Mutating a minibinder against a bacterial GIY-YIG domain-containing protein

Target, a bacterial GIY-YIG domain-containing protein: MSATTYWVYIVACRDGTYYTGVATDVARRLLEHNGTRGKPNKGARYTASRRPVSLVYAAPFPNRSDALKEEIRIKQMTRSQKLQLISKTAVEQHDPS

Starting binder: SKEIKRFQRKLKRKIKKAKKNIVKAKDLMEILFVMSRLIELMTEELEQLDSPEAKKEAKKYFKKFDKLNKEVKKLNKKYEKQQAKLNQ

In silico complex, binder last:
């Protein structure tokens, strides 16, 4: 019974392109996209050939429907629009390690 | 072998640093970016291994990442509960 948070996220691929997805466990999904487990590839075919991928945008939603609507909206964006969205989140290359 | 042991030491150090950064994180978003950075570094280190056999052996050590992700999920749920109480 706790409400489940749904995340809309964007990863930057090695070739400079972007992939948009929805997940409840983004960290686990990123691991799947990068294929860093010993199991068969559970990521998307798009990201599998463009590893590594890194998170550049994430936004939480209270339900799946709202997250899926936002995913569709982002997938219809131009590259320039996606770059504007990404820059607003203050995710830019901050590496605390 | 030495290659695998070197990978193991690097992975252990990076996970320890990620745990420290997660403790300092101000919100769930910062935690997600710490986890994404850790995954990226692990992927890069794995790609530097020279043989398929070494890569397969090294992947067995991702269990430490799974433990960290479970802890993060517990923190996220605790944070969500605290936010719900503040809204009462």
């Amino acid at each position: 019974m706790s409400a489940t948070t749904y995340w809309v996220y964007i990863v930057a691929c090695r070739d400079g392109t972007y992939y948009t997805g929805v997940a409840t466990d983004v960290a686990r999904r990123l691991l799947e996209h990068n294929g860093t487990r010993g199991k068969p590839n559970k990521g998307a075919r798009y990201t599998a050939s463009r590893r590594p991928v890194s998170l550049v945008y994430a936004a939480p939603f209270p339900n799946r429907s709202d997250a899926l609507k936002e995913e569709i909206r982002i997938k219809q964006m131009t590259r320039s629009q996606k770059l504007q969205l990404i820059s607003k989140t203050a995710v830019e290359q901050h590496d605390p390690s | 072998s030495k290659e695998i042991k070197r990978f193991q030491r690097k992975l252990k150090r990076k996970i320890k640093k990620a745990k420290k950064n997660i403790v300092k994180a101000k919100d769930l978003m910062e935690i997600l970016f710490v986890m994404s950075r850790l995954i990226e570094l692990m992927t890069e280190e794995l790609e530097q291994l020279d043989s398929p056999e070494a890569k397969k052996e090294a992947k067995k050590y991702f269990k430490k990442f799974d433990k960290l992700n479970k802890e993060v999920k517990k923190l996220n749920k605790k944070y969500e509960k605290q936010q719900a109480k503040l809204n009462q």

All structures and effects on binding described here come from computational prediction, not from laboratory measurement.

Q: The starting binder is the first reference, the best design so far, on which each round builds. What does L32K/R37P/K73N do?

A: Predicted affinity falls, and the variant cannot be placed reliably on the target. In the reference, binder L32 packs against target W7 and V26, binder K73 forms a salt bridge with target D25, and binder R37 only grazes the target. A charge in a hydrophobic contact, a proline in helix 2 or the lost ion pair could each be responsible.

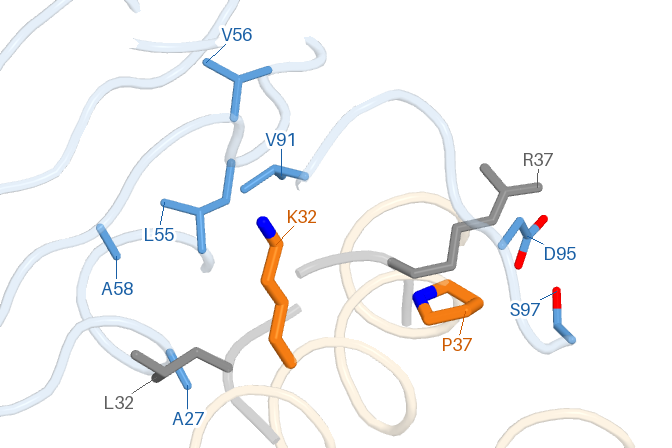
L32K/R37P overlaid on the reference pose, with old side chains gray, new ones orange and target residues, including A27, L55 and D95, blue. Throughout, dashed lines are the polar contacts of just the one model drawn; only those that persist from model to model count as bonds in the text.

Q: How does M29F/L32V fare?

A: It comes out behind in the prediction, with no dependable binding mode. Binder M29 and L32 both lie against target W7, and reach target A58 and V26 respectively. The replacements are still hydrophobic, which suggests that shape matters here too.

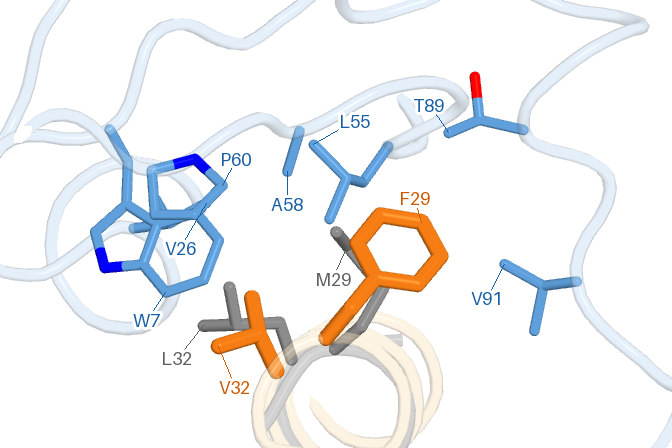
M29F/L32V near target W7, V26 and A58.

Q: What follows from R37Y/D66A?

A: Computed binding goes down. Binder R37 brushes target D95 and S97, while binder D66 pairs with the target's own R37. Alanine gives up that salt bridge and offers little surface in return, but without a trustworthy structure neither mutation can be singled out.

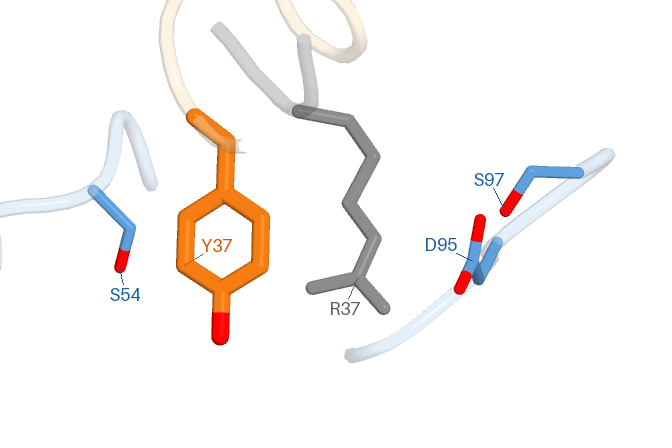
R37Y overlaid on the reference pose, near target S54, D95 and S97.

Q: How does I39W/F62N/F65I compare with the reference?

A: It is computed to be unfavorable, and its placement is uncertain. Binder I39, in helix 2, nestles among target L30, L31 and N34, while F62 and F65, in helix 3, meet target T36 and L31. Tryptophan may crowd the first site, and removing both rings may thin the packing nearby.

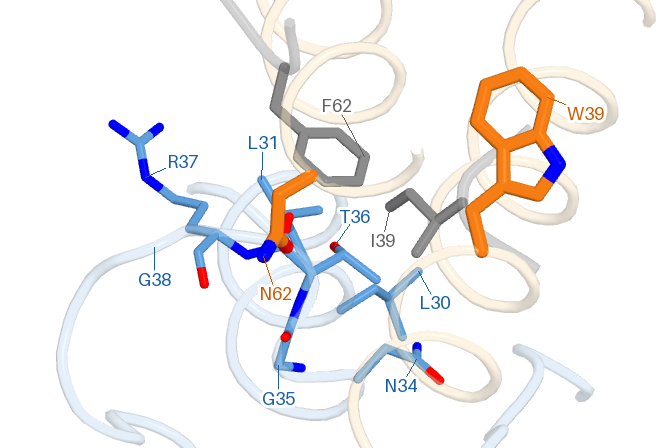
I39W/F62N overlaid on the reference pose, near target L30, L31, N34 and T36.

Q: What is the effect of M35I/K59Y/F65N?

A: Predicted affinity falls, and no clear complex emerges. Binder M35 rests on target A27 and binder F65 on target L31, whereas binder K59 has no consistent partner. A small polar asparagine seems a poor cover for leucine, though the other mutations may contribute.

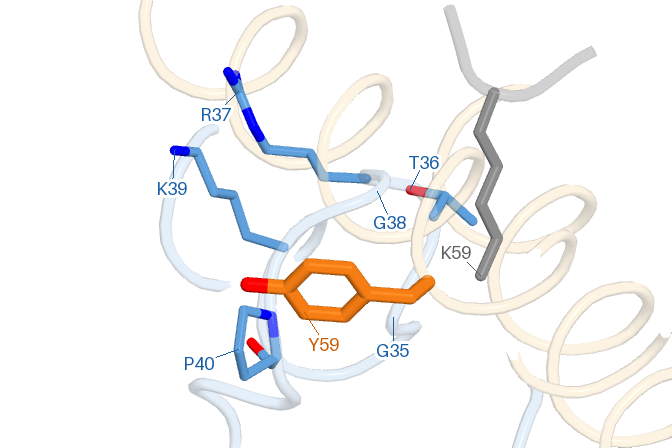
K59Y overlaid on the reference pose, by the target stretch from G35 to P40.

Q: What happens with S36Y/R37M?

A: The pair comes out behind in the prediction, without a settled position. Binder S36 sits against target L55 and hydrogen bonds to its backbone. Tyrosine carries its hydroxyl much farther out and probably cannot fit the same way. Binder R37 has only marginal contacts to lose.

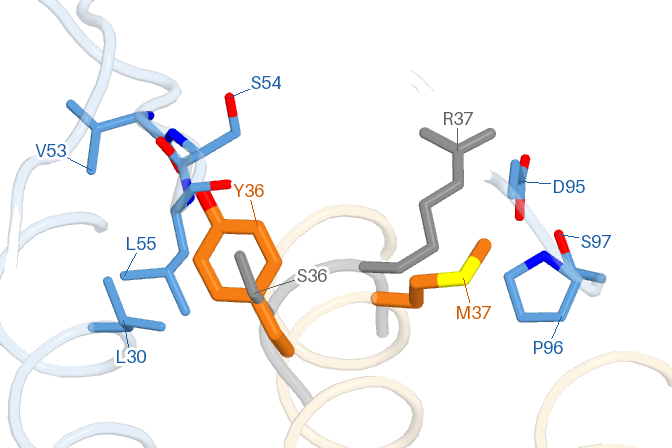
S36Y/R37M overlaid on the reference pose, near target S54, L55 and D95.

Q: Where does F62K/D66K land?

A: Computed binding goes down, and the docking is unreliable. The binder loses the ring that touches target T36 and the acid that pairs with target R37. Two lysines near that arginine may also repel it.

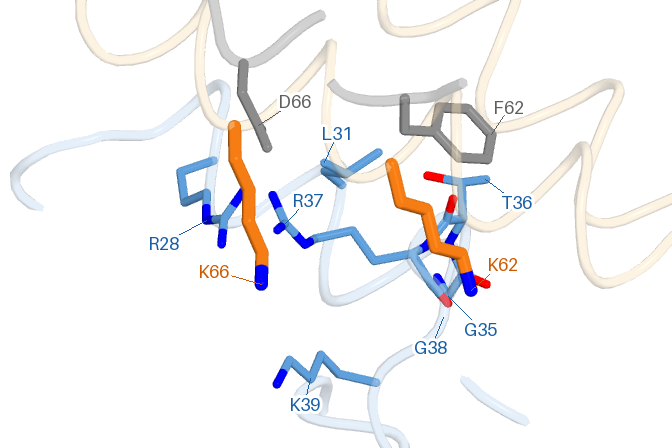
F62K/D66K overlaid on the reference pose, near target L31, T36 and R37.

Q: What does E47D/F62W do?

A: It is computed to be unfavorable, leaving no firm structure to inspect. Binder E47 forms a salt bridge with target R14, which the shorter aspartate may not reach. Tryptophan keeps binder position 62 aromatic but may fit less well against target T36.

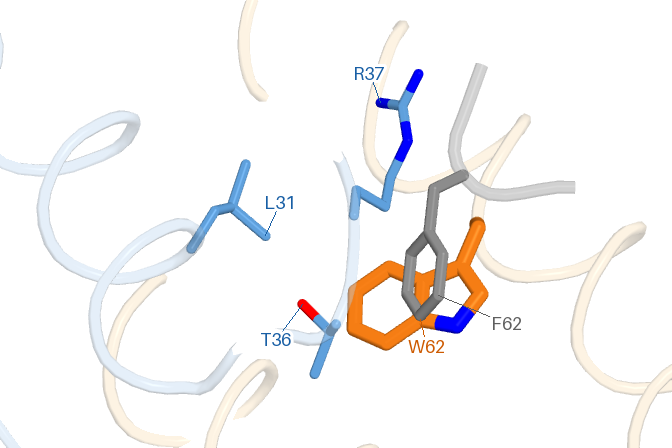
F62W beside target L31, T36 and R37.

Q: How does K17N/M35T/F62N fare?

A: Predicted affinity falls, and the binding mode is unresolved. Binder K17, in helix 1, only skims target S97. The likelier cost is putting smaller, more polar residues where binder M35 and F62 cover target A27 and T36.

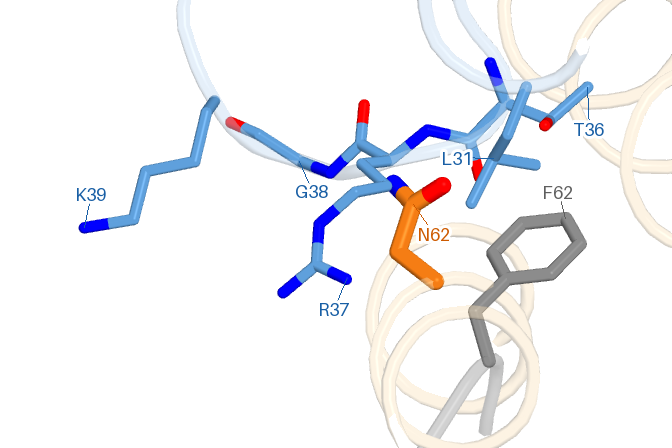
F62N overlaid on the reference pose, near target L31, T36 and R37.

Q: What about L32N/K59Q/F62S?

A: This variant comes out behind in the prediction and finds no convincing fit. Binder K59 holds no regular contact, so the loss plausibly comes from stripping hydrophobic cover from target W7 and V26 (by L32N) or from target T36 (by F62S).

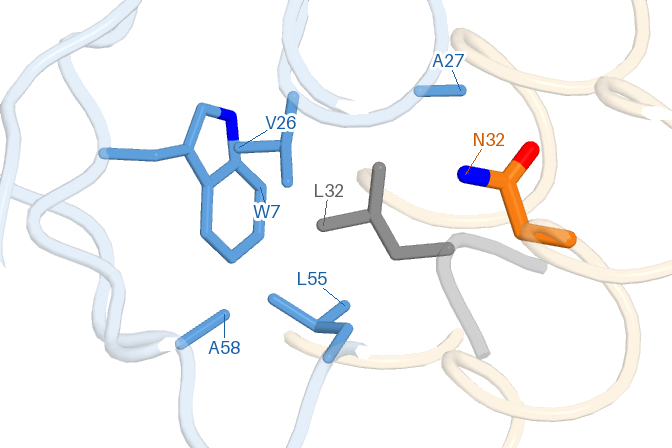
L32N beside target W7, V26 and L55.

Q: What results from S36V/F62Y?

A: Computed binding goes down, with the complex poorly defined. Valine lacks the hydroxyl that lets binder S36 bond to the backbone of target L55, and tyrosine adds a polar group to the ring near target T36. Either could matter.

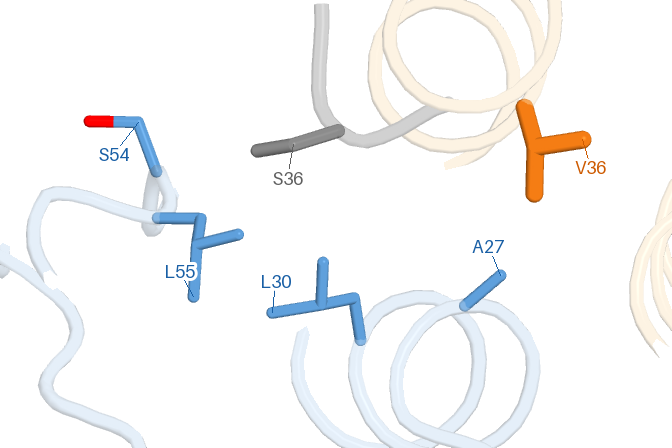
S36V overlaid on the reference pose, near target L30, S54 and L55.

Q: How does Y61F/D66F compare?

A: Predicted affinity rises sharply, and this design becomes the reference. Binder position 66 trades its salt bridge with target R37 for packing against both R37 and L31, while position 61 has no stable contact before or after. The binder shifts: its A25 reaches target P60, F33 reaches target Y57 and F62 reaches target L31, while T43 leaves target N34.

A ring can lie along both leucine and arginine, so this patch appears to reward nonpolar cover more than charge pairing. The contacts point to D66F, although it is not tested apart from Y61F.

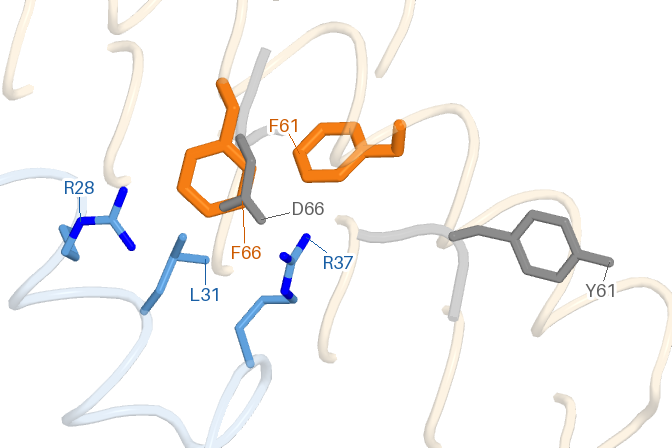
Y61F/D66F with target R28, L31 and R37.

Q: What does adding F7W/T43I do?

A: Computed binding drops steeply, and the variant has no reliable placement. Binder F7, in helix 1, makes no lasting contact, whereas binder T43 sits against target T36. The larger isoleucine, which has no hydroxyl, may suit that loop poorly.

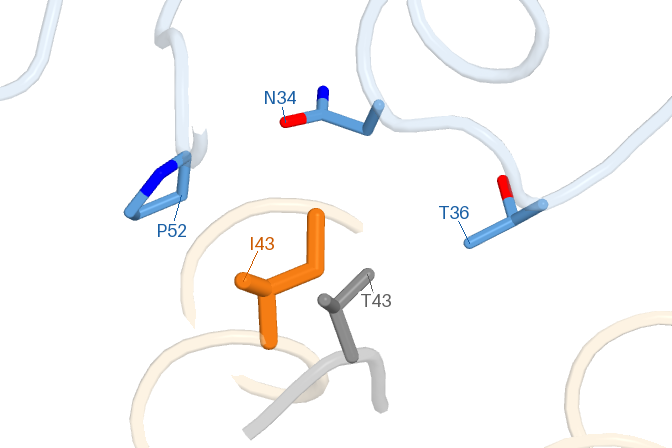
T43I beside target N34, T36 and P52.

Q: What is the outcome of S36L/F65Y/K73Q?

A: It comes out far behind in the prediction, with no credible complex. The binder loses the S36 hydrogen bond to target L55 and the K73 salt bridge to target D25, and gains a hydroxyl near the nonpolar target A27 and L31. Removing a positive charge from beside target R28 evidently does not compensate.

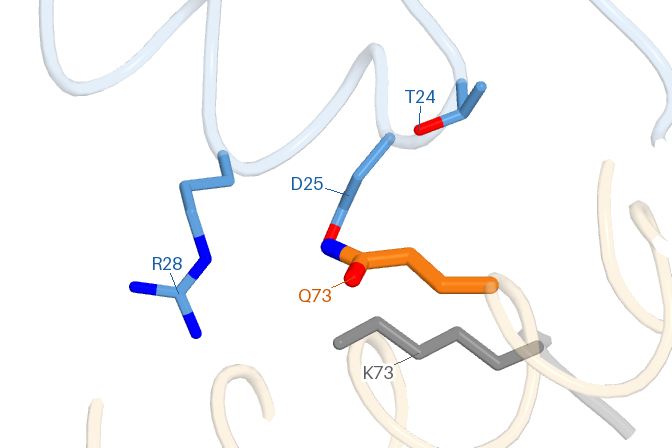
K73Q overlaid on the reference pose, near target T24, D25 and R28.

Q: How does F7W/L49E/N76Q fare?

A: It is computed to be favorable, and all three mutations pass into the new reference. Binder N76 hardly reaches target W7 and T24, but Q76 packs against target T5 and hydrogen bonds to target W7 and the T24 backbone. Glutamine's extra methylene probably supplies the reach, making it the likeliest contributor, since binder positions 7 and 49 have no steady partner in either form. The gain comes although binder F33 loses target T89 and binder E40 loses its packing and hydrogen bond with target S54.

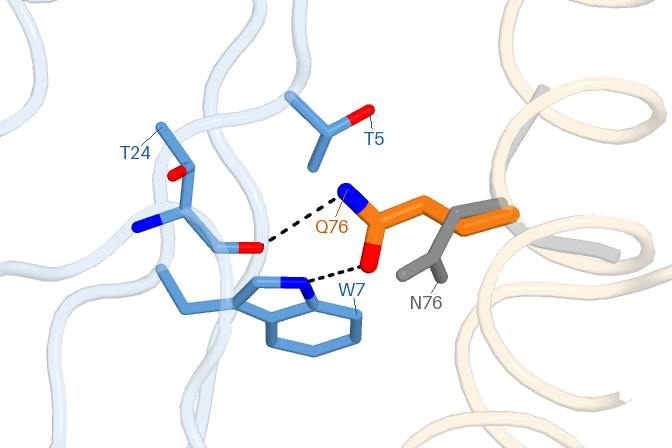
N76Q beside target T5, W7 and T24.

Q: What happens with L28F/F62N?

A: Predicted affinity falls. Binder F28 lies on target W7, as leucine does. Binder N62 hydrogen bonds to the backbone of target T36 but gives up the ring's packing on target L31 and T36, apparently a poor exchange. Elsewhere, binder T43 gains target P52, while binder K73 and Y79 lose packing on target D25 and P60, so the cost may be shared.

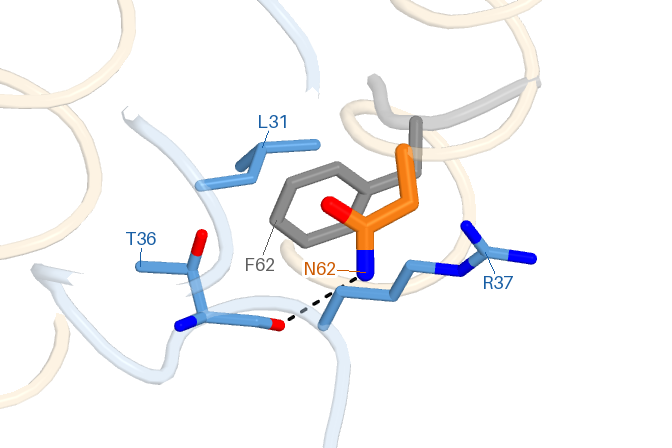
F62N beside target L31, T36 and R37.

Q: What does L28Q/T43A do?

A: It is computed to be strongly unfavorable, and its position on the target is uncertain. In the reference, binder L28 packs against target W7 and binder T43 hydrogen bonds to target T36. Glutamine makes the first contact polar and alanine cannot form the second, so both may contribute.

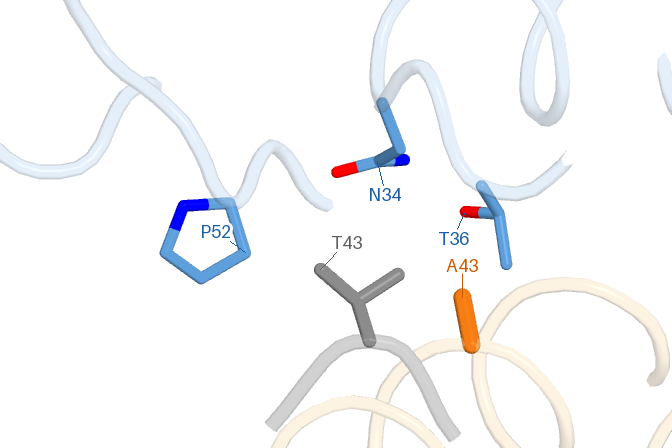
T43A overlaid on the reference pose, near target N34, T36 and P52.

The best design overall carries F7W/L49E/Y61F/D66F/N76Q, from rounds 12 and 15. It comes out far ahead of the start in the prediction, with a confidently modelled interface.

Final binder: SKEIKRWQRKLKRKIKKAKKNIVKAKDLMEILFVMSRLIELMTEELEQEDSPEAKKEAKKFFKKFFKLNKEVKKLQKKYEKQQAKLNQ

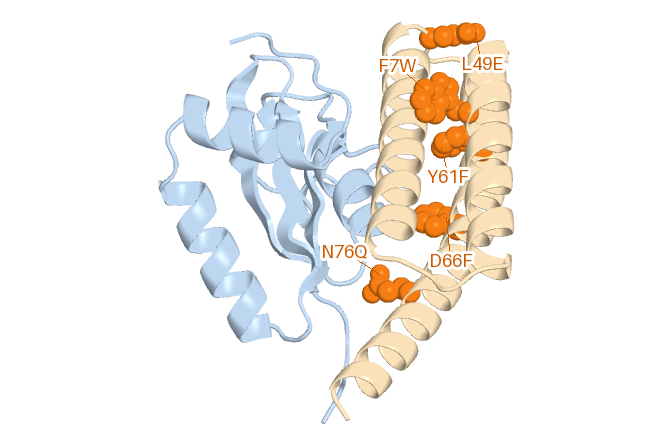
The final complex, with the target pale blue, the binder pale orange and the side chains that differ from the start as orange spheres.

The predictions favor a binder that covers two hydrophobic areas with helices 2 and 3. Binder I39 and phenylalanines at 62, 65 and 66 surround target L31, with binder M35 on the neighboring target A27. Leucines at binder 28 and 32 cover target W7. Near target R37, an aromatic ring at binder 66 appears preferable to an acid.

Around this packing, the predictions favor polar side chains of matching length: a small S36 for the backbone of target L55, T43 for target T36, N69 and K73 for target D25, Q76 for target W7 and T24, and E80 for target T5.

They disfavor designs that put polar or charged residues in the hydrophobic positions, replace binder S36 or T43, introduce proline into helix 2, or bring lysines near target R37. Because every round combines mutations, these preferences for individual positions remain inferences.